# Reshaping a minibinder against 3-oxoacyl-[acyl-carrier protein] reductase

A histidine sat between a valine and a leucine on a strand of the target, a polar ring in greasy company. That target was 3-oxoacyl-[acyl-carrier protein] reductase from Bacillota, an enzyme of fatty acid synthesis, and its partner was a 63-residue minibinder. Every structure and verdict here came from computation, with no assay behind it.

Target sequence: MVFEQADFTNEESTLKMIKRITEKYGEISHVVHLSSVRVENIKFKNTNWDSYNTAYNIQVRSIYIILKELLPYMEKDKYGKIVLMLSSCTINEPPKYWSDYVTNKYALLGFMKALAAEYVHKKININAISPSMIETQFLQNIPDIMIEKNAALSPLKRNAQVQDIVPLIKFLLSDEASYITGQNIAITGGNR

Starting binder: VEIFVRPNDDGIVTANAVFRDDDGRLVLVNFTRPESETVEDVLTGRGTSRSARIFRELLPDSS

This is the structural model for those sequences.
């Protein structure tokens, strides 16, 4: 296993990393994009463009740079599997005060749909998953009462866990999913 | 809702991992982690971000 770290303030660093991996280990055929930013409740009048642009660079520009380098190899091989992690905010009506987060997740949705259409004839599958709140080990900053409220509103009376997400990612990366492309699949426990 | 530290507050780093899956294919996972956490924190299951924990569970022999 190889681990490479990119400087998110320098897009050339990301490009160099991808080229090193390709030269040393061969062609990458499977990509999972999980990068995201923290959601914050910020009224639109209090937002600023620097914050929007930072979120865009982490969530959208990062995968753009990666796929710009990798898609030519997948196209030559006529094989590739790509999964982008979005959010249930692209499925349901989004909450108030999330304009930057929602904008970037919808930008990823558009990106996924456009590339899936362009690359389907190259036998490259590009899909997205849109989970609802995923419980992780508590760090800080999230009150237990908010976690409990979201779980109580869920039809299954619980929040999603990582174990609810990973099997779908693995399936979408498999050859058994070859007829599935351009899809944004909700993982919401039955929330509309 | 995903929960991450903002880049400007404690630094969030974008990380890329490449591994071979059970079929021998190269998989690239792009995820984020707090700058205060190390790569080894992520690999040993001590990572706190949702994307890092999803990444950890995608690795072969992760369970």
């Amino acid at each position: 296993m190889v681990f490479e770290q990119a400087d998110f303030t320098n897009e050339e660093s990301t490009l160099k990393m991808i080229k090193r991996i390709t030269e040393k280990y061969g062609e990458i055929s499977h990509v999972v994009h999980l990068s995201s930013v923290r959601v914050e409740n910020i009224k639109f009048k209090n937002t600023n463009w620097d914050s929007y642009n930072t979120a865009y660079n982490i969530q959208v520009r990062s995968i753009y740079i990666i796929l710009k380098e990798l898609l030519p190899y997948m196209e030559k091989d006529k094989y590739g599997k790509i999964v982008l992690m979005l959010s249930s905010c692209t499925i349901n009506e989004p909450p108030k005060y999330w304009s930057d987060y929602v904008t970037n997740k919808y930008a990823l949705l558009g990106f996924m749909k456009a590339l899936a259409a362009e690359y389907v004839h190259k036998k490259i599958n590009i899909n997205a998953i849109s989970p609802s709140m995923i419980e992780t080990q508590f760090l800080q900053n999230i009150p237990d009462i908010m976690i409990e409220k979201n779980a109580a509103l869920s039809p299954l009376k619980r929040n999603a866990q990582v174990q609810d997400i990973v099997p779908l990612i693995k399936f979408l990366l498999s050859d058994e999913a070859s007829y599935i492309t351009g899809q944004n699949i909700a993982i919401t426990g039955g929330n509309r | 809702v995903e929960i991450f530290v903002r880049p400007n507050d404690d630094g969030i780093v974008t990380a890329n991992a490449v591994f071979r899956d059970d079929d021998g294919r190269l998989v690239l996972v792009n995820f984020t982690r707090p700058e205060s956490e190390t790569v080894e924190d992520v690999l040993t299951g001590r990572g706190t971000s949702r994307s890092a924990r999803i990444f950890r569970e995608l690795l072969p022999d992760s369970s």

The histidine was the target's His33. At the start, the binder's third strand paired with the target's backbone from Ser29 to Ser35, its second strand paired with Val2 and Glu4, and its second helix lay against Leu34, Met85, Val162 and Ile169. A script chose the substitutions, and each candidate was compared with the working design, the best up to that point.

## T14E, R50A and L59F

The candidate with T14E, R50A and L59F performed about as well as the start in silico and was set aside. Binder position 14 traded the target's Phe8 for Ile58. Ala50 still touched target Ile134 but lacked the arginine's hydrogen bond to that backbone and its contact with Thr136. Binder Phe59 lost the leucine's hold on target Met1. Either these contacts mattered little, or gains offset the losses.

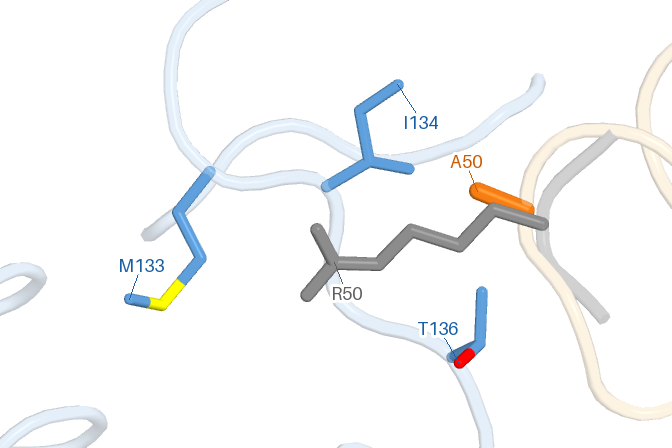
R50A is shown near target Met133, Ile134 and Thr136, with the old side chain gray, the new one orange and target residues blue. Only one of the repeated predictions is pictured each time, with dashes for its possible hydrogen bonds; the text counts only contacts that most of the models share.

## N30Q

With N30Q, the binder was predicted to bind more tightly, and this became the working design. On the binder's third strand, Asn30 had hydrogen-bonded to the target's His33 and Ser35. Gln30 kept the backbone pairing and the His33 bond, but now reached target Ser62, bonding to both its side chain and its backbone.

Glutamine is one methylene longer, and that reach probably suited this polar spot. The pose also shifted, bringing binder Glu2 to target Lys24 and Tyr25, so some of the benefit may have arisen there.

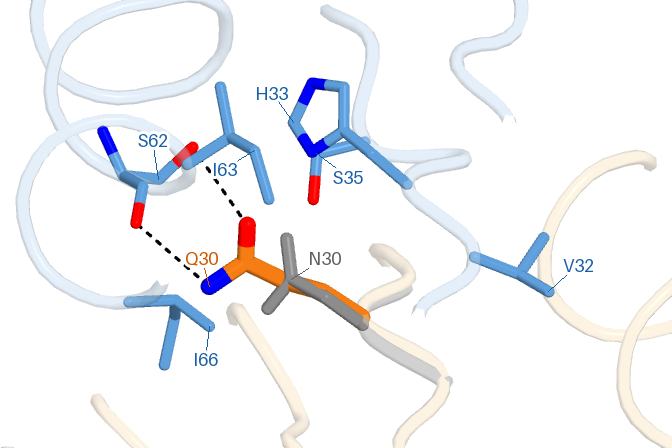
N30Q is shown among target Val32, His33, Ser35, Ser62, Ile63 and Ile66.

## I54V

I54V left the modelled interface essentially unchanged and was not kept. In the binder's second helix, Ile54 had rested on the target's Leu34, Met85 and Val162. The smaller valine gave up Met85, while binder Leu58 picked up target Val166. This hydrophobic patch seemed to tolerate a little less bulk.

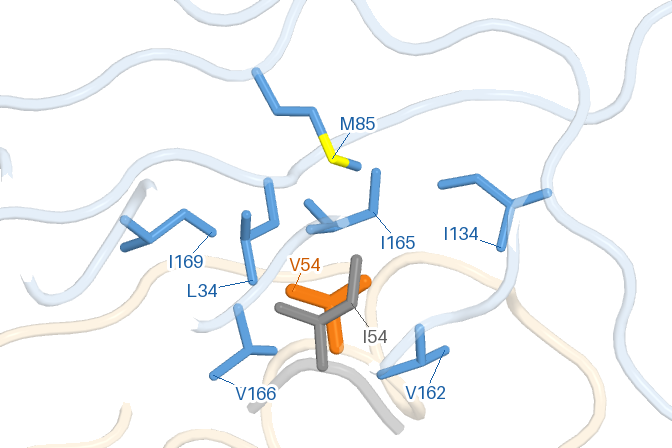
I54V is shown with target Leu34, Met85, Ile134, Val162, Ile165, Val166 and Ile169.

## L28M, F31Q and S62M

Under L28M, F31Q and S62M, the modelled interface deteriorated sharply, and the candidate was dropped. Binder Met28 actually reached further than leucine, adding the target's Met17, Ile18 and Ile21 to Ile28 and Ile66. Binder Phe31, however, had leaned on target Leu34, which Gln31 only grazed. Binder position 62 made no lasting contact either way. Losing the ring beside a leucine was a plausible cost, though no substitution was tested alone.

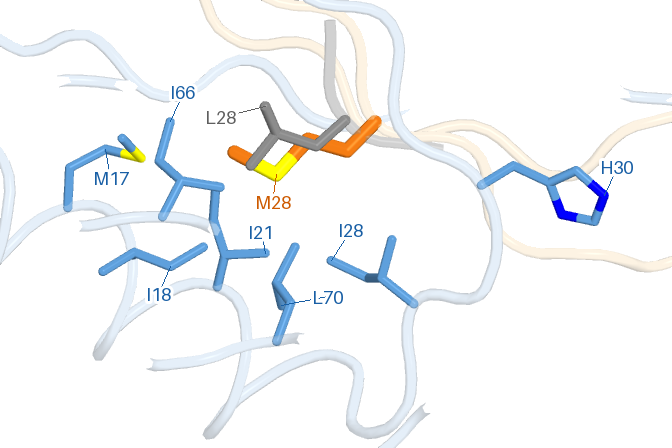
L28M is shown among target Met17, Ile18, Ile21, Ile28, His30, Ile66 and Leu70.

## V1A

V1A made no appreciable difference to predicted binding, so valine stayed. At the binder's tip, Val1 had touched the target's Val2 and paired with the backbone of Phe3, whereas alanine held nothing consistently. Binder Glu2 also let go of target Lys24 and Tyr25, while binder Thr14 and Gln30 met target Phe8. The terminal contacts appeared replaceable in this design.

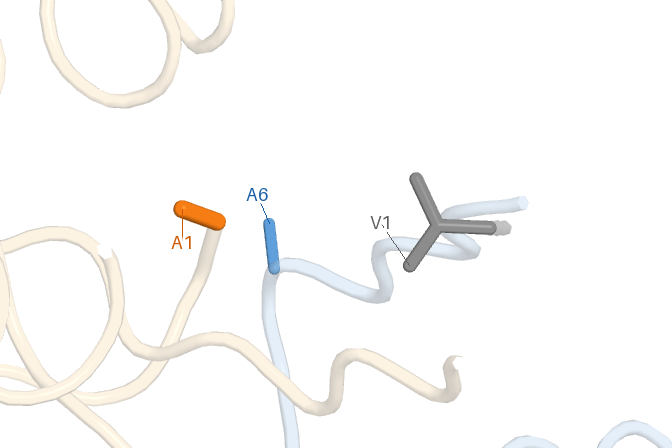
V1A is shown near target Ala6, with the old binder laid onto the new pose.

## V1A, V27M and L58S

Combining V1A, V27M and L58S was predicted to impair binding severely, and none was retained. No reliable binding arrangement emerged, so there were no new contacts to read. Previously, binder Val27 had lain against the target's His30, and binder Leu58 against Ile169 and Lys170.

Since V1A alone had been neutral, suspicion fell on the other substitutions or the combination. A small, polar serine would cover that helical surface poorly, but its effect could not be separated from that of V27M.

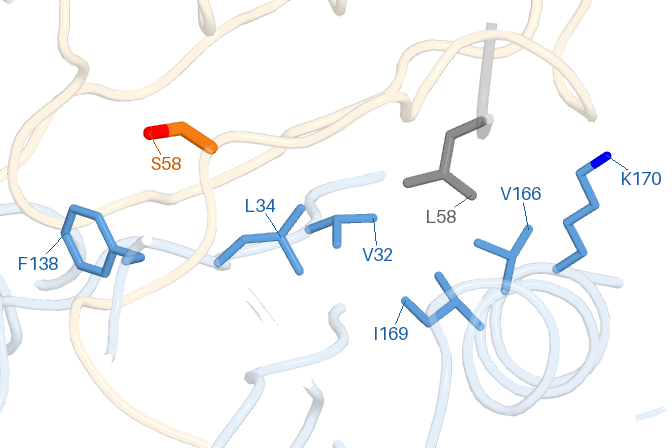
L58S is shown with target Val32, Leu34, Phe138, Val166, Ile169 and Lys170, the variant laid onto the earlier design's pose.

## E2D, L26V and L28F

The candidate carrying E2D, L26V and L28F outperformed the working design in silico and replaced it. Binder Phe28 preserved the strand pairing and extended its packing from the target's Ile28 and Ile66 to Met17, Ile21 and Val31. Binder Val26 stayed on target Tyr25 and Ile28 but lost its backbone bonds. Binder Asp2 kept the salt bridge to target Lys24 and the hydrogen bond to Tyr25, giving up the bridge to Arg20.

A rigid ring filling a hydrophobic pocket was an attractive explanation. Yet methionine had reached much of the same pocket in a candidate that fared badly, so reach alone guaranteed nothing, and the credit belonged to the trio.

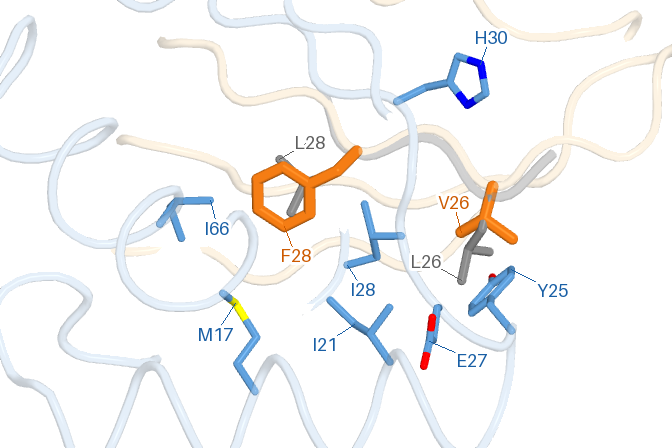
L28F and L26V are shown with target Met17, Ile21, Tyr25, Glu27, Ile28, His30 and Ile66.

## N16V and T48Q

N16V with T48Q was predicted to bind more weakly and was discarded. On the binder's second strand, Val16 retained the target's Phe8 but lost the asparagine's contact with Met17. In a binder loop, Gln48 stayed on target Phe138 and added hydrogen bonds to Thr136 and Gln140. Elsewhere, binder Gln30 lost a bond to target Ser62, and binder Val27 left His30. The new loop bonds may not have repaid that loosening along the strands.

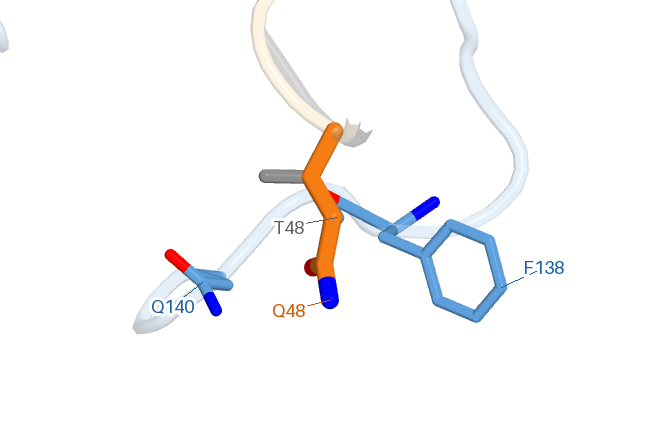
T48Q is shown beside target Phe138 and Gln140.

## I3Y and T14Y

With I3Y and T14Y, the candidate underperformed badly in silico and went no further. Binder Ile3 had only brushed the target's first strand, and tyrosine found no stable partner. Binder Tyr14 kept target Phe8 and added Ile58, while binder Phe4 and Arg6 lost Phe8 and Asn8 lost Ile58. The bulky rings may have displaced their neighbours, although the contacts did not clearly explain so large a drop.

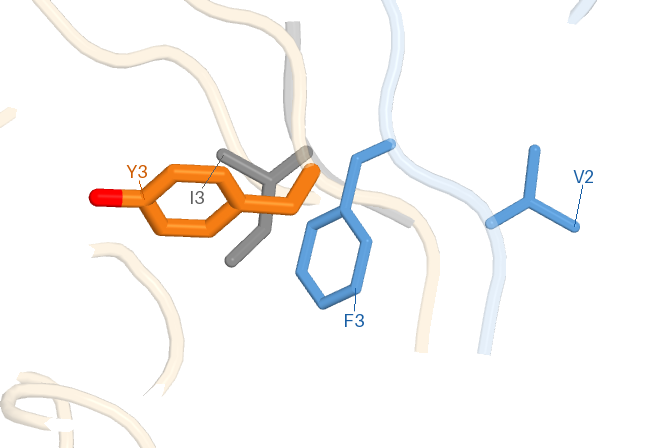
I3Y is shown next to target Val2 and Phe3.

## D2E, R6Q and F31E

Predicted binding fell steeply with D2E, R6Q and F31E, and the working design stood. Binder Glu2 retained the target's Lys24 and Tyr25 but came near the like-charged Glu4. Binder Gln6 bonded to the backbone of target Phe8 but could not make the arginine's salt bridge to Asp7. Binder Glu31 still touched target Leu34, now placing a charge against a hydrocarbon.

Glutamate had served at position 2 in earlier working designs. Meanwhile, a polar replacement for Phe31 had again accompanied a large loss, which was suggestive without isolating the cause.

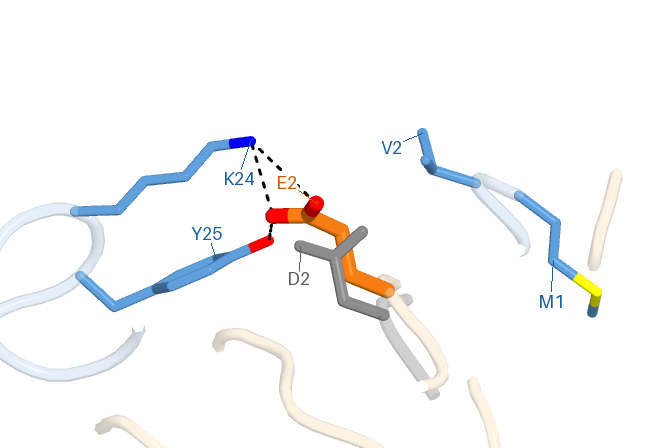
D2E is shown with target Met1, Val2, Lys24 and Tyr25.

## V5L and D9P

The modelled interface improved with V5L and D9P, and both were carried forward. Binder Val5 had merely skimmed the target, whereas Leu5 rested on target Val2 and made backbone hydrogen bonds with Phe3 and Gln5. Binder Asp9 had lacked a regular partner, while Pro9 settled against target Thr54.

The binder's first strand thus paired more fully, perhaps helped by proline's stiffness, though the individual contributions were unknown. The gain came despite binder Arg6 losing its salt bridge to target Asp7.

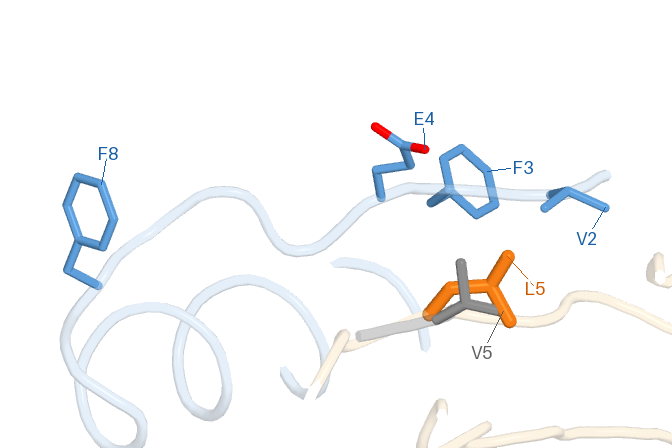
V5L is shown alongside target Val2, Phe3, Glu4 and Phe8.

## R6S and R25H

R6S and R25H came out level with the working design in silico and were not adopted. Binder Arg6 had hydrogen-bonded to the target's Asn10, while serine bonded to the backbone of Ala6 and Phe8. Binder His25 lay against target His30, just as arginine had. Neither position appeared to require a long, positive side chain.

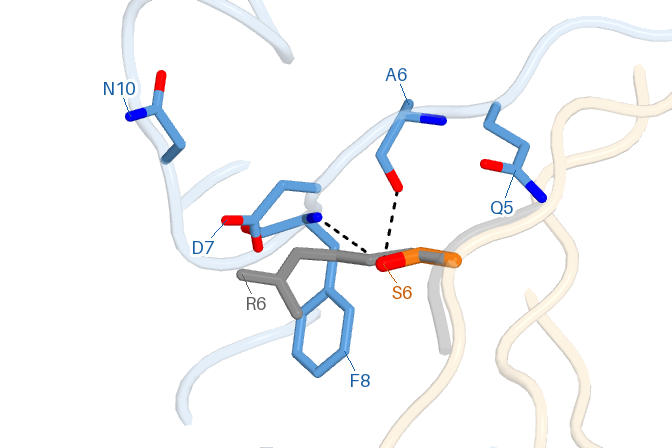
R6S is shown with target Gln5, Ala6, Asp7, Phe8 and Asn10.

## F4Y and S49R

Predicted binding held steady under F4Y and S49R, and neither was kept. Binder Tyr4 matched phenylalanine's contacts with the target's Phe3, Gln5, Met17, Arg20 and Ile21, with no new bond from its hydroxyl. Binder Arg49 gave up serine's contact with target Phe138 and approached the similarly charged Arg38, without an evident net penalty.

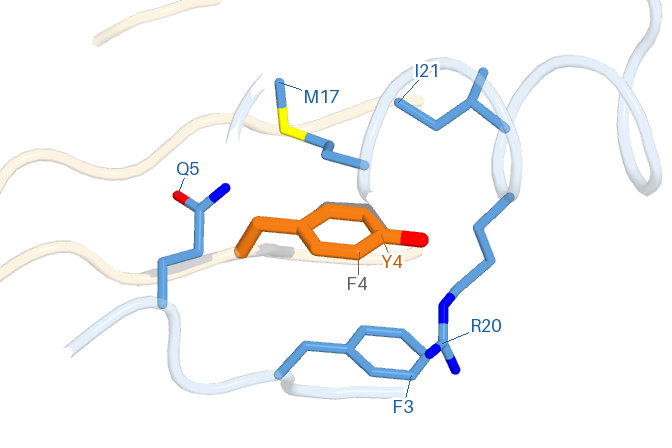
F4Y is shown among target Phe3, Gln5, Met17, Arg20 and Ile21.

## F4L, L5Y and V18I

The candidate with F4L, L5Y and V18I neither gained nor lost appreciably in silico, leaving the working design in place. Binder Leu4 touched less than the ring had but held the target's Met17 and Ile21. Binder Tyr5 moved its backbone pairing to target Glu4 and Ala6. Binder Ile18 stayed on target Ile21 and Tyr25, adding a backbone bond to the latter. This edge seemed to accept different side chains while strand pairing persisted.

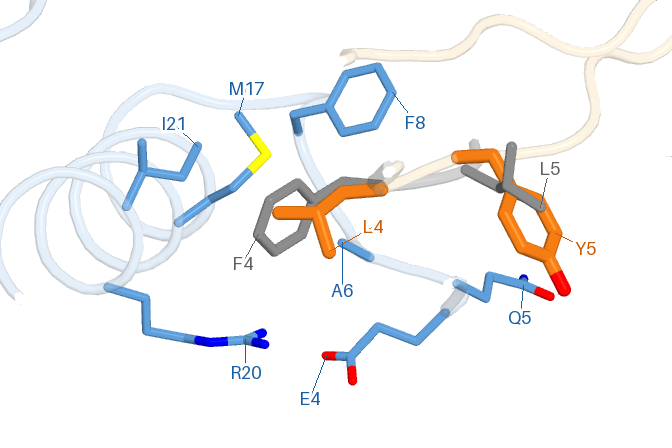
F4L and L5Y are shown with target Glu4, Gln5, Ala6, Phe8, Met17, Arg20 and Ile21.

## I3W, V27Y and Q30D

I3W, V27Y and Q30D together were predicted to impair binding and were rejected. Binder Trp3 left the backbone of the target's Met1 and Phe3 for Met146, while binder Tyr27 kept target His30 and added Leu173. Binder Asp30 bonded to target His33 and Ser35, much as the original asparagine had, and lost Ser62 and Ile63. The pose shifted, and binder Asp2 lost target Lys24 and Tyr25. This fitted the idea that position 30 benefited from length, although the accompanying substitutions could also have contributed.

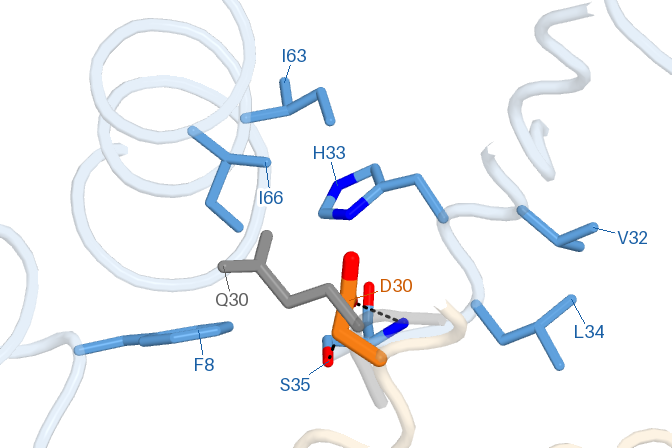
Q30D is shown with target Phe8, Val32, His33, Leu34, Ser35, Ile63 and Ile66.

## What the target wanted

The best design overall carried E2D, V5L, D9P, L26V, L28F and N30Q. It was predicted to bind far more tightly than the start, with a confidently modelled interface.

Final binder: VDIFLRPNPDGIVTANAVFRDDDGRVVFVQFTRPESETVEDVLTGRGTSRSARIFRELLPDSS

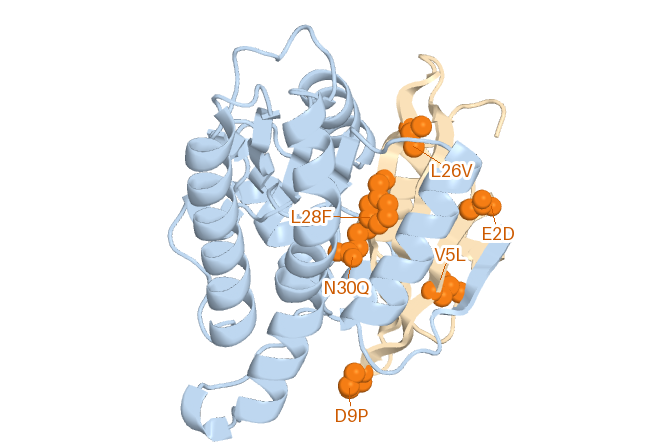
The final complex is shown with the target pale blue, the binder pale orange and the side chains that differ from the start as orange spheres.

The predictions favored backbone pairing along two target stretches: Met1 to Gln5 with the binder's first strand, and His30 to Ser35 with its third. The clearest side-chain preference was glutamine at binder position 30, long enough to link target His33 with Ser62.

With less certainty, since they arrived in groups, the predictions favored phenylalanine at binder position 28 against target Met17, Ile21 and Ile66, valine at 26, leucine at 5, proline at 9, and aspartate at 2 facing target Lys24. Binder positions 4 and 54 accepted several largely hydrophobic side chains, and position 6 accepted serine.

The substitutions to avoid, all judged in combination, were polar replacements for binder Phe31 over target Leu34 or for binder Leu58 over target Ile169, a shorter side chain at binder position 30, and larger ones at 3 or 27. Extra local contacts were not enough by themselves, and often accompanied a weaker predicted interface.